Q: The target is a RusA family crossover junction endodeoxyribonuclease from Helicobacter sp., and the binder is a 123-residue nanobody.

Target sequence: MQKATLKQDIKPTKKPIALSVHWIKKDRRKRDIDNILKPILDALNGIAYYDDSQVTELFVKRQQGAQECLEITIKQL

Starting nanobody: QVKLEESGGGSVQAGGSLRLSCAASGHTDSYNFMGWFRQVPGKEREGVARILRSDGDTWYADSVRDRFTISQDNAKNTVYLQMNSLKLEDTAIYYCTLIRVEGNTYSESGDVWGQGTQVTVSS

The two are predicted to dock like this:
Amino acid sequence: MQKATLKQDIKPTKKPIALSVHWIKKDRRKRDIDNILKPILDALNGIAYYDDSQVTELFVKRQQGAQECLEITIKQL
Amino acid sequence: QVKLEESGGGSVQAGGSLRLSCAASGHTDSYNFMGWFRQVPGKEREGVARILRSDGDTWYADSVRDRFTISQDNAKNTVYLQMNSLKLEDTAIYYCTLIRVEGNTYSESGDVWGQGTQVTVSS
């Protein structure tokens, strides 16, 4: 039996969600980590969860780098 | 190269209806969601509606729930936003988006955005 290639699209859930955010800044302007939280939570409505109150764990790491990058890892709890 | 073409914007009186369309062209297989954002001048843009392309599951912002309906036509690779009972505060530029989540990872730079279409609601 050919094992199905895992093709699970992420799907919004009503379960608690943990987010891990990796933010790489390109410029040297001082921007607090909390300035990006609202846009991040809004961007994932309808993708990871239906309501951002479902996010019960949040880890954010900010680094200076050569390219602006915002990556978010989503975990259903 | 993936492109999005929005249409259907325009002017309408409060209480009226409009239907936005967004046609995607190019290689879109890696994109899981299509959706709509809007931006009012002087404010941050906000999500309006999203649809999971594989099974049609939808999400709506609270401010538009029960008035707006997102739908898709897979044969035309197109998503629609039916906007009913329009209010003055619905005036904004509406953007179509394609969104990719690979496994459980979302990268903002991977999104595709249309050029936007103006919706103006007058009293």

How does this design sit on the target?

A: The structures and outcomes here are all computed, with no binding measurements behind them. Numbering is sequential along each chain, not an antibody scheme.

CDR3 runs alongside a target strand, where binder Asn104, Tyr106 and Glu108 make backbone hydrogen bonds with target Ile74, Ile72 and Leu70. The Tyr106 ring lies against target Leu44 and Ile72. Binder Phe33, Ile99 and Val101 cover a hydrophobic patch around target Ile10 and Ile47. In CDR2, Trp59 rests on the target loop carrying Asn45, Gly46 and Tyr50, and Asp55 forms a salt bridge with target Lys11. This design is the current lead until a variant beats it.

Q: Do T105G and Y106I render the binder less effective?

A: Yes, it is predicted to be far less effective. Binder Thr105 only grazes target Ile72 and Thr73, while Tyr106 supplies both packing and strand pairing. The variant has no reliable placement. Flexible glycine may loosen the strand, and isoleucine may not fill the ring's space.

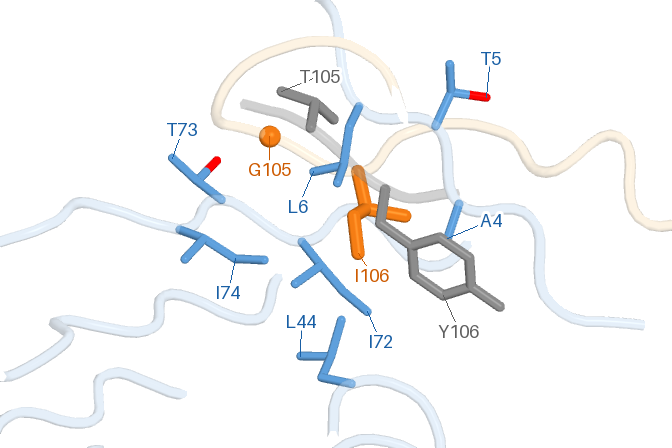
T105G and Y106I near target Leu44, Ile72 and Thr73, with old side chains gray, new ones orange and target residues blue. Each close-up shows one of several predicted models, with close polar atoms joined by dashes; only those that persist from model to model count as bonds in the text.

Q: Do D55W and T105L make it a better binder?

A: No, a much worse one in the predictions. Tryptophan removes the charge that pairs binder Asp55 with target Lys11, and leucine adds hydrophobic bulk where Thr105 makes little contact. Either could hurt, but no dependable pose emerges to show how.

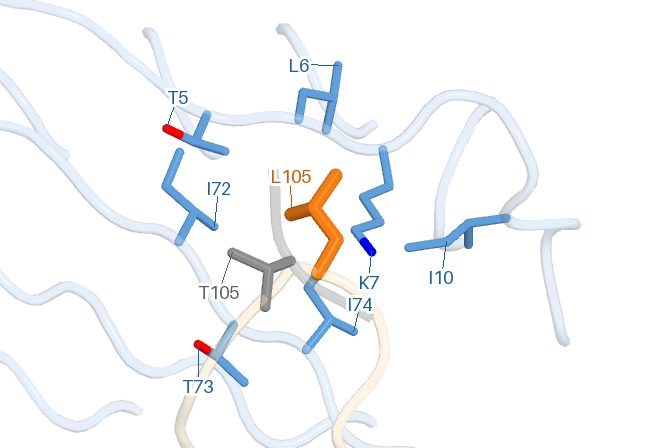
T105L beside target Ile72, Thr73 and Ile74.

Q: Are L52Y and Y106L expected to enhance or reduce affinity?

A: They are expected to reduce it sharply. Binder Leu52, which leans on target Lys11, becomes bulkier, while position 106 loses its ring. The binding geometry is uncertain, though branched leucine may fit target Leu44 and Ile72 less well than flat tyrosine.

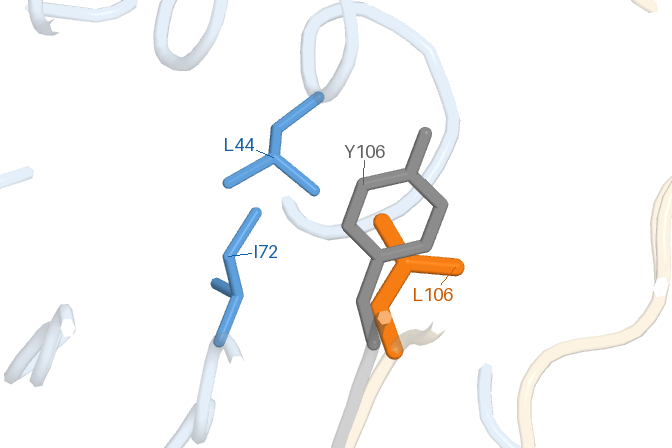
Y106L with target Leu44 and Ile72.

Q: Do S54Q and Y106F strengthen the binder's hold?

A: No, predicted binding gets far weaker. Binder Ser54, in CDR2, has no consistent target partner, and phenylalanine removes only the hydroxyl of Tyr106. Yet the variant cannot be placed with confidence, which the old contacts don't explain.

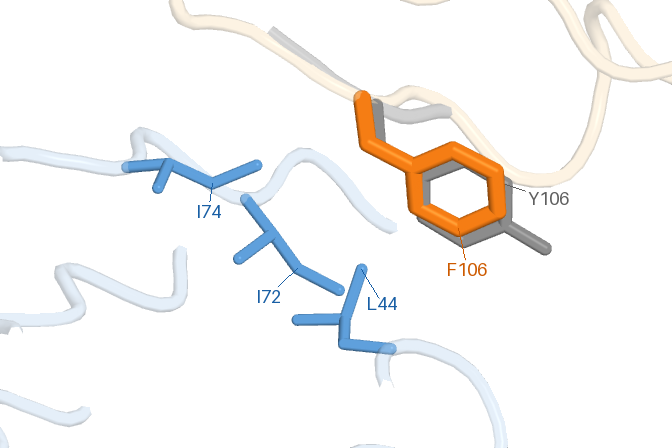
Y106F with target Leu44, Ile72 and Ile74.

Q: Do R50N and Y106S leave the binder less effective?

A: Yes, by a wide computed margin. Binder Arg50, in CDR2, hydrogen-bonds to the target's Asn45 backbone and lies against its Ile47. Both mutations shorten interface side chains, and no convincing pose remains. Small, polar serine probably cannot cover the hydrophobic surface that tyrosine does.

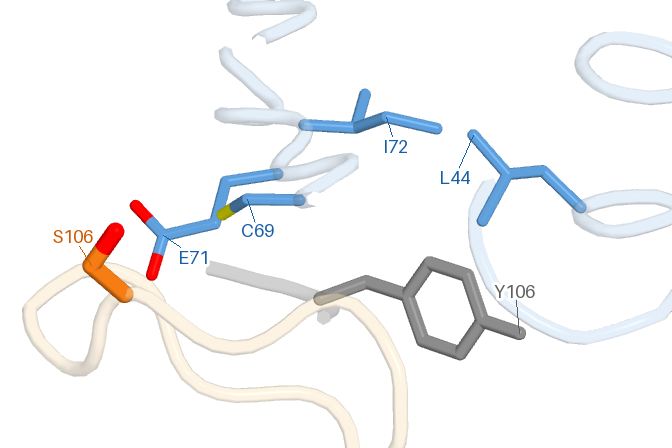
Y106S laid onto the earlier design's pose, near target Leu44, Glu71 and Ile72.

Q: Do I99K and T105K make a better binder?

A: Yes, they are predicted to, and this variant becomes the current lead. Where binder Ile99 sits against target Ile47, Lys99 only brushes that residue and Ala43. Lys105 skims target Ile72 and Thr73, as threonine does. Binder Asn32 and Asp57 lose their hydrogen bonds to target Asp9 and Tyr50, and binder Phe33 leaves target Pro12. These contacts don't account for the gain, and neither lysine can be credited alone.

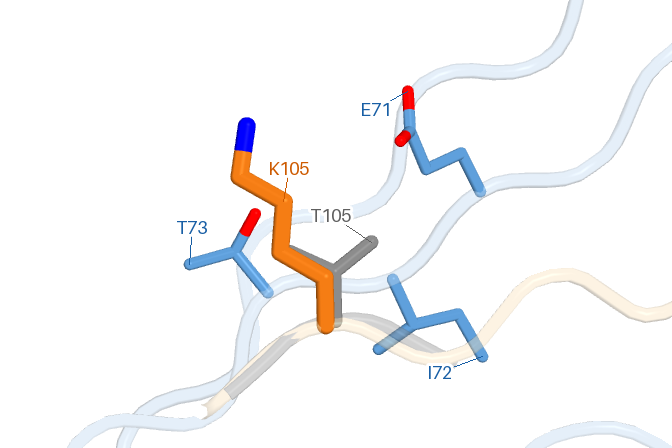
T105K beside target Glu71, Ile72 and Thr73.

Q: With both lysines carried forward, should S54N and Y106F raise or lower affinity?

A: They are expected to lower it greatly. Binder Ser54 still has no steady partner, while Tyr106 still meets target Leu44 and Ile72. The variant finds no trustworthy pose. Two different amides at 54 now fare alike, which casts suspicion on the shared Y106F.

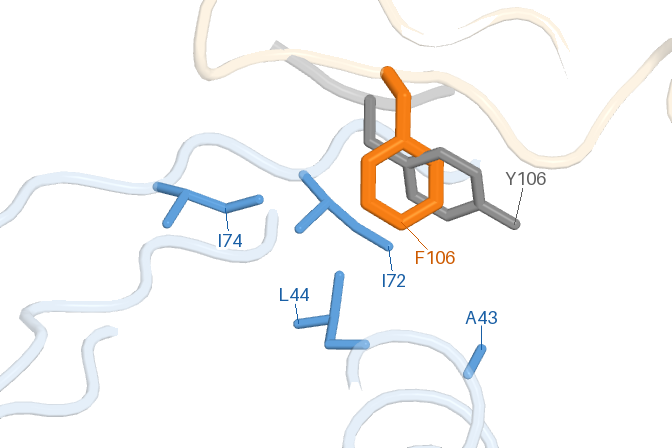
Y106F among target Ala43, Leu44, Ile72 and Ile74.

Q: Do K99T and K105S tighten the hold on the target?

A: No, modelled binding gets weaker. Binder Thr99 makes fuller contact with target Ile47 than lysine does, Ser105 just reaches target Ile72, and binder Arg50 gains a hydrogen bond to the target's Ala43 backbone. Since added contact doesn't help, the lysines' charge or length may matter.

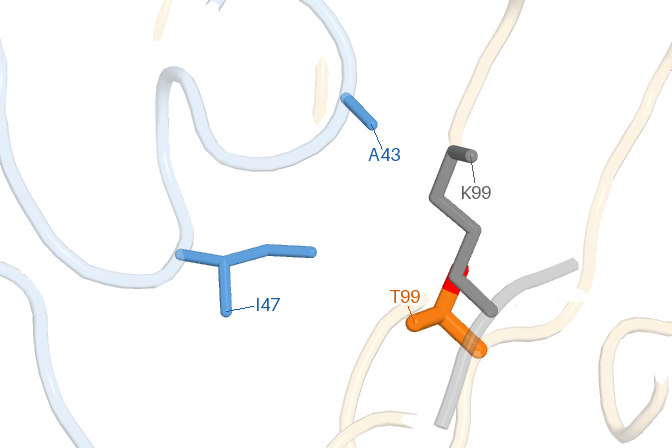
K99T near target Ala43 and Ile47.

Q: Do R50K and Y106F render the binder less effective?

A: Yes, far less, according to the prediction. In the current lead, binder Arg50 touches target Gly46 and bonds to its backbone. The variant sits differently: Lys50 hydrogen-bonds to the target's Asn45 and Tyr50 backbone and forms a salt bridge with its Asp51. Binder Phe106 now meets target Ala4 and Ala43, giving up the pairing with Ile72. The new polar contacts apparently don't compensate for that rearrangement.

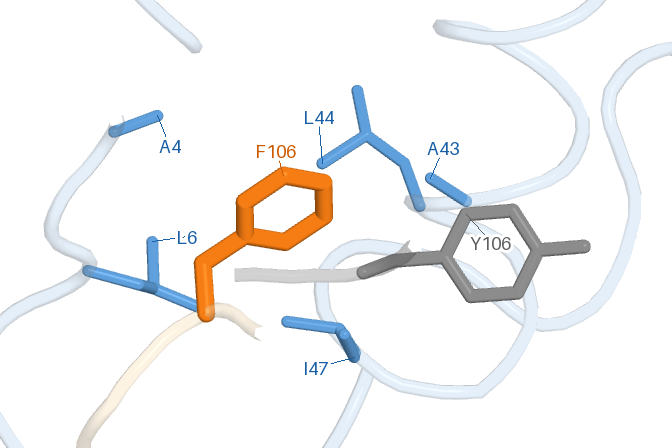
Y106F near target Ala4 and Ala43, with the old binder laid onto the new pose.

Q: Do Y106F and E108L improve the binder?

A: No, it is computed to be much worse. Both positions keep their backbone bonds and packing, with Phe106 adding target Ala43 and Leu108 adding target Pro39. Binder Trp59, however, loses its hydrogen bond to the target's Tyr50 backbone. Extra hydrophobic contact seems a poor exchange for the polar groups removed.

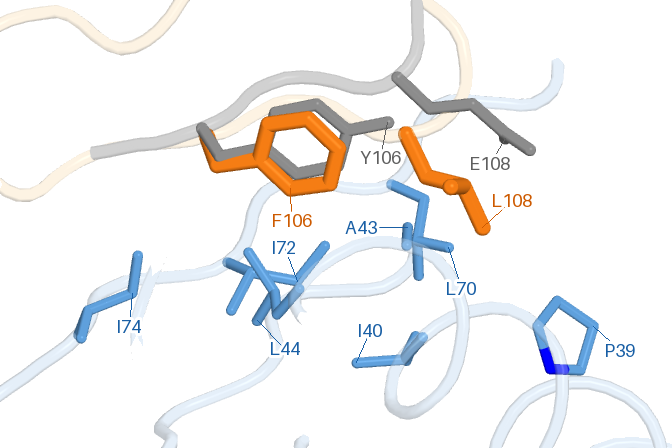
Y106F and E108L with target Pro39, Ala43, Leu44, Leu70 and Ile72.

Q: Are Y31F and Y106F likely to be affinity-enhancing or affinity-reducing?

A: They are expected to be strongly reducing. Binder position 31, in CDR1, makes no lasting contact with either ring. Phe106 keeps tyrosine's contacts, but binder Glu108 loses its backbone bond to target Leu70, suggesting less secure strand pairing.

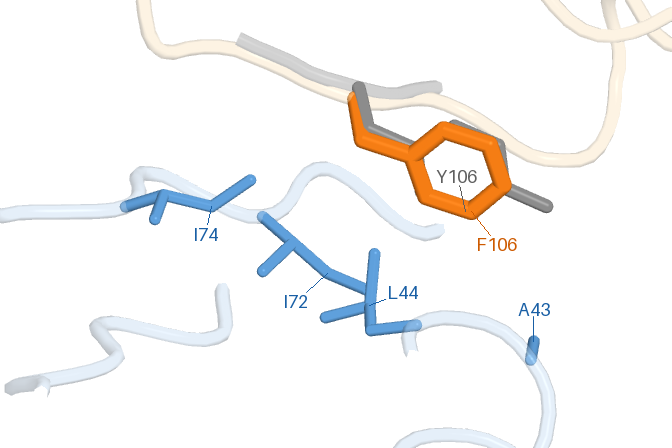
Y106F beside target Ala43, Leu44, Ile72 and Ile74.

Q: Do L52D and K105T strengthen binding?

A: No, it is predicted to weaken. Binder Asp52 replaces leucine's packing against target Lys11 with a salt bridge, and Thr105 touches the target strand as lightly as lysine. Taking water away from aspartate may cost more than the bridge returns, or losing Lys105 may be responsible.

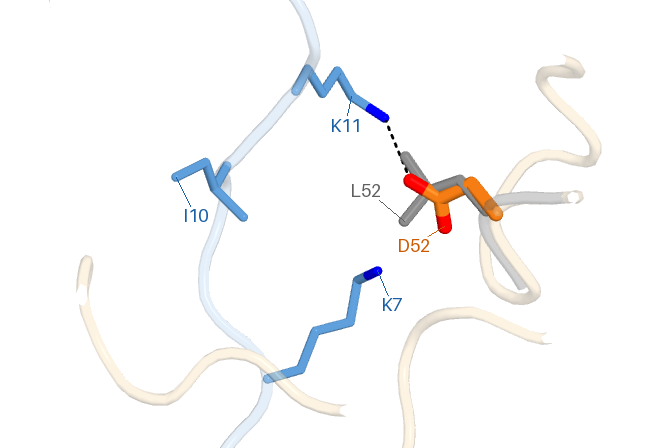
L52D near target Lys7, Ile10 and Lys11.

Q: Do K99I and Y106F make the binder less effective?

A: Yes, its predicted binding falls steeply. Binder Ile99 settles back against target Ile47, binder Asn32 regains its bond to target Asp9, and Phe106 keeps tyrosine's contacts. Nothing there explains the drop, but it matches the other variants lacking that hydroxyl.

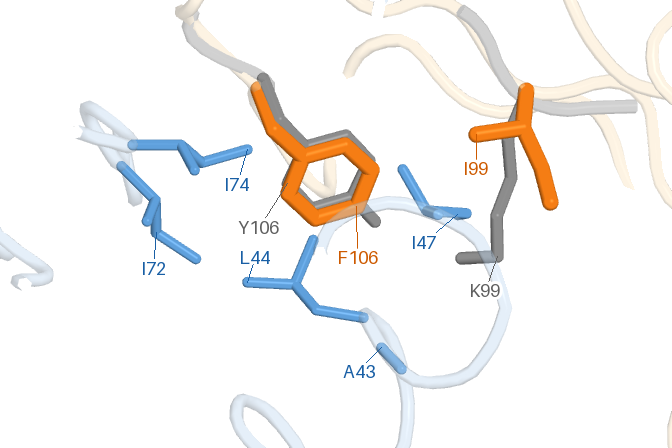
K99I and Y106F with target Leu44, Ile47 and Ile72.

Q: Do F33L and R100L give a better binder?

A: No, a far worse one as modelled. In CDR1, Phe33 spans target Ile10 and Ile47, whereas leucine reaches only Ile47. Binder Trp59 loses its bond to the target's Tyr50 backbone, although binder Glu44 gains contact with target Lys38. Poorer coverage of the hydrophobic patch is a plausible cause. Position 100 has no stable target contact either way, but could influence the shape of CDR3.

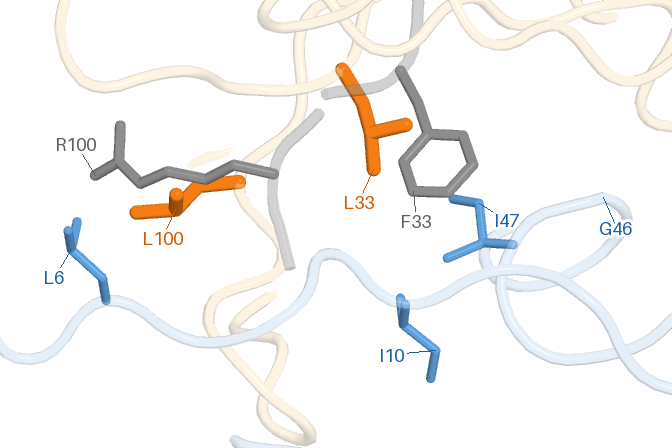
F33L and R100L with target Ile10, Gly46 and Ile47.

Q: Should N104L and S107G enhance affinity or reduce it?

A: A large reduction is expected. Binder Asn104 bonds to the target's Ile74 backbone through both main chain and side chain, and leucine cannot make the side-chain bond. Ser107 lightly contacts target Leu70 and Glu71, and glycine there may make CDR3 too flexible. With no reliable pose for the variant, both explanations are inferences.

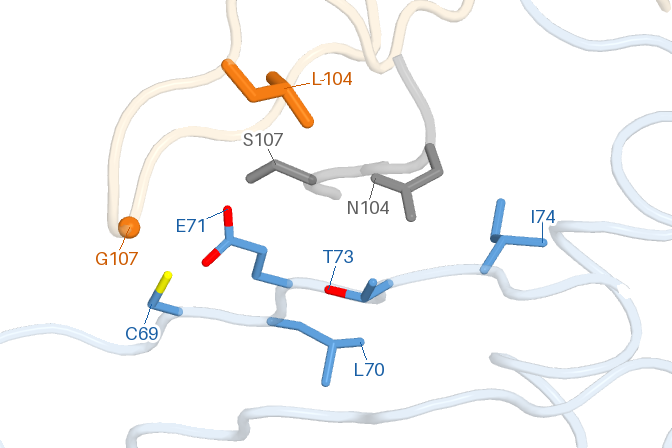
N104L and S107G laid onto the earlier design's pose, beside target Leu70, Glu71 and Ile74.

Q: Do R50N and S54R strengthen the binder's hold?

A: Yes, predicted binding strengthens, and both mutations join the current lead. Binder Asn50 stays against target Gly46, with its hydrogen bond going to the Asn45 backbone instead of Gly46's. Unlike serine, Arg54 reaches the target, bonding to the Lys7 backbone and forming a salt bridge with Asp9. Binder Asn32 also regains target Asp9, while binder Glu44 meets target Lys38 but nears the like-charged Asp42. Arginine's reach and charge plausibly help, though neither mutation is isolated. R50N also appears in the poor Y106S variant, so a losing pair need not condemn both members.

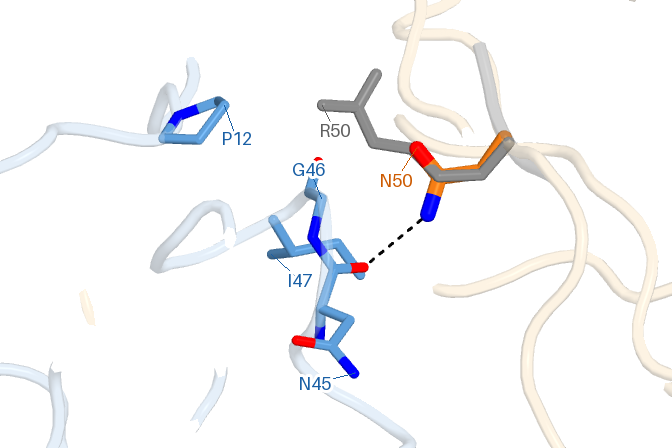
R50N near target Asn45, Gly46 and Ile47.

Q: Which design comes out best overall?

A: The one carrying R50N, S54R, I99K and T105K. It is predicted to bind far better than the start, with moderate confidence in the modelled interface.

Final design: QVKLEESGGGSVQAGGSLRLSCAASGHTDSYNFMGWFRQVPGKEREGVANILRRDGDTWYADSVRDRFTISQDNAKNTVYLQMNSLKLEDTAIYYCTLKRVEGNKYSESGDVWGQGTQVTVSS

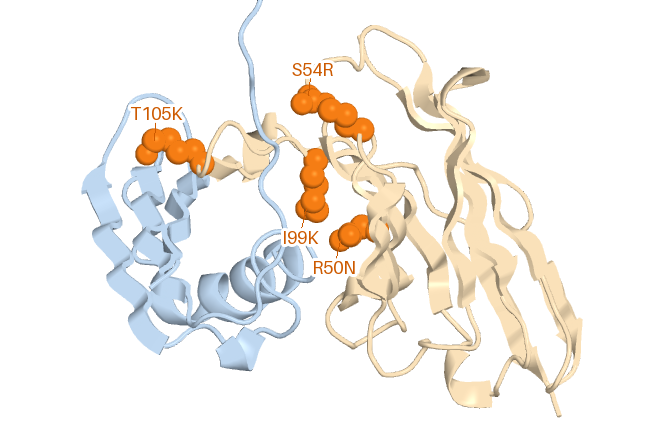
The whole final complex, with the target pale blue, the binder pale orange and side chains that differ from the start as orange spheres.

Q: What does this target want from a binder?

A: The predictions favor a CDR3 that pairs with the target strand from Leu70 to Ile74, through binder Asn104, Tyr106 and Glu108. They favor aromatic cover from binder Phe33 over target Ile10 and Ile47, and from Trp59 over the target's Asn45 to Tyr50 loop. Around these, charges are complementary: binder Arg54 faces target Asp9, while binder Asp55 and Asp57 pair with target Lys11, with hydrophobic Leu52 of the binder alongside. Binder Asn50 and Arg54 are favored as a pair, as are Lys99 and Lys105, the latter bonding to target Thr73 in the final model.

The predictions argue most consistently against replacing binder Tyr106. Every variant that does so fares far worse, even with phenylalanine, although each carries a second mutation. More tentatively, they disfavor glycine in the pairing strand, a smaller side chain at binder position 33, and hydrophobic replacements for binder Asp55, Asn104 or Glu108.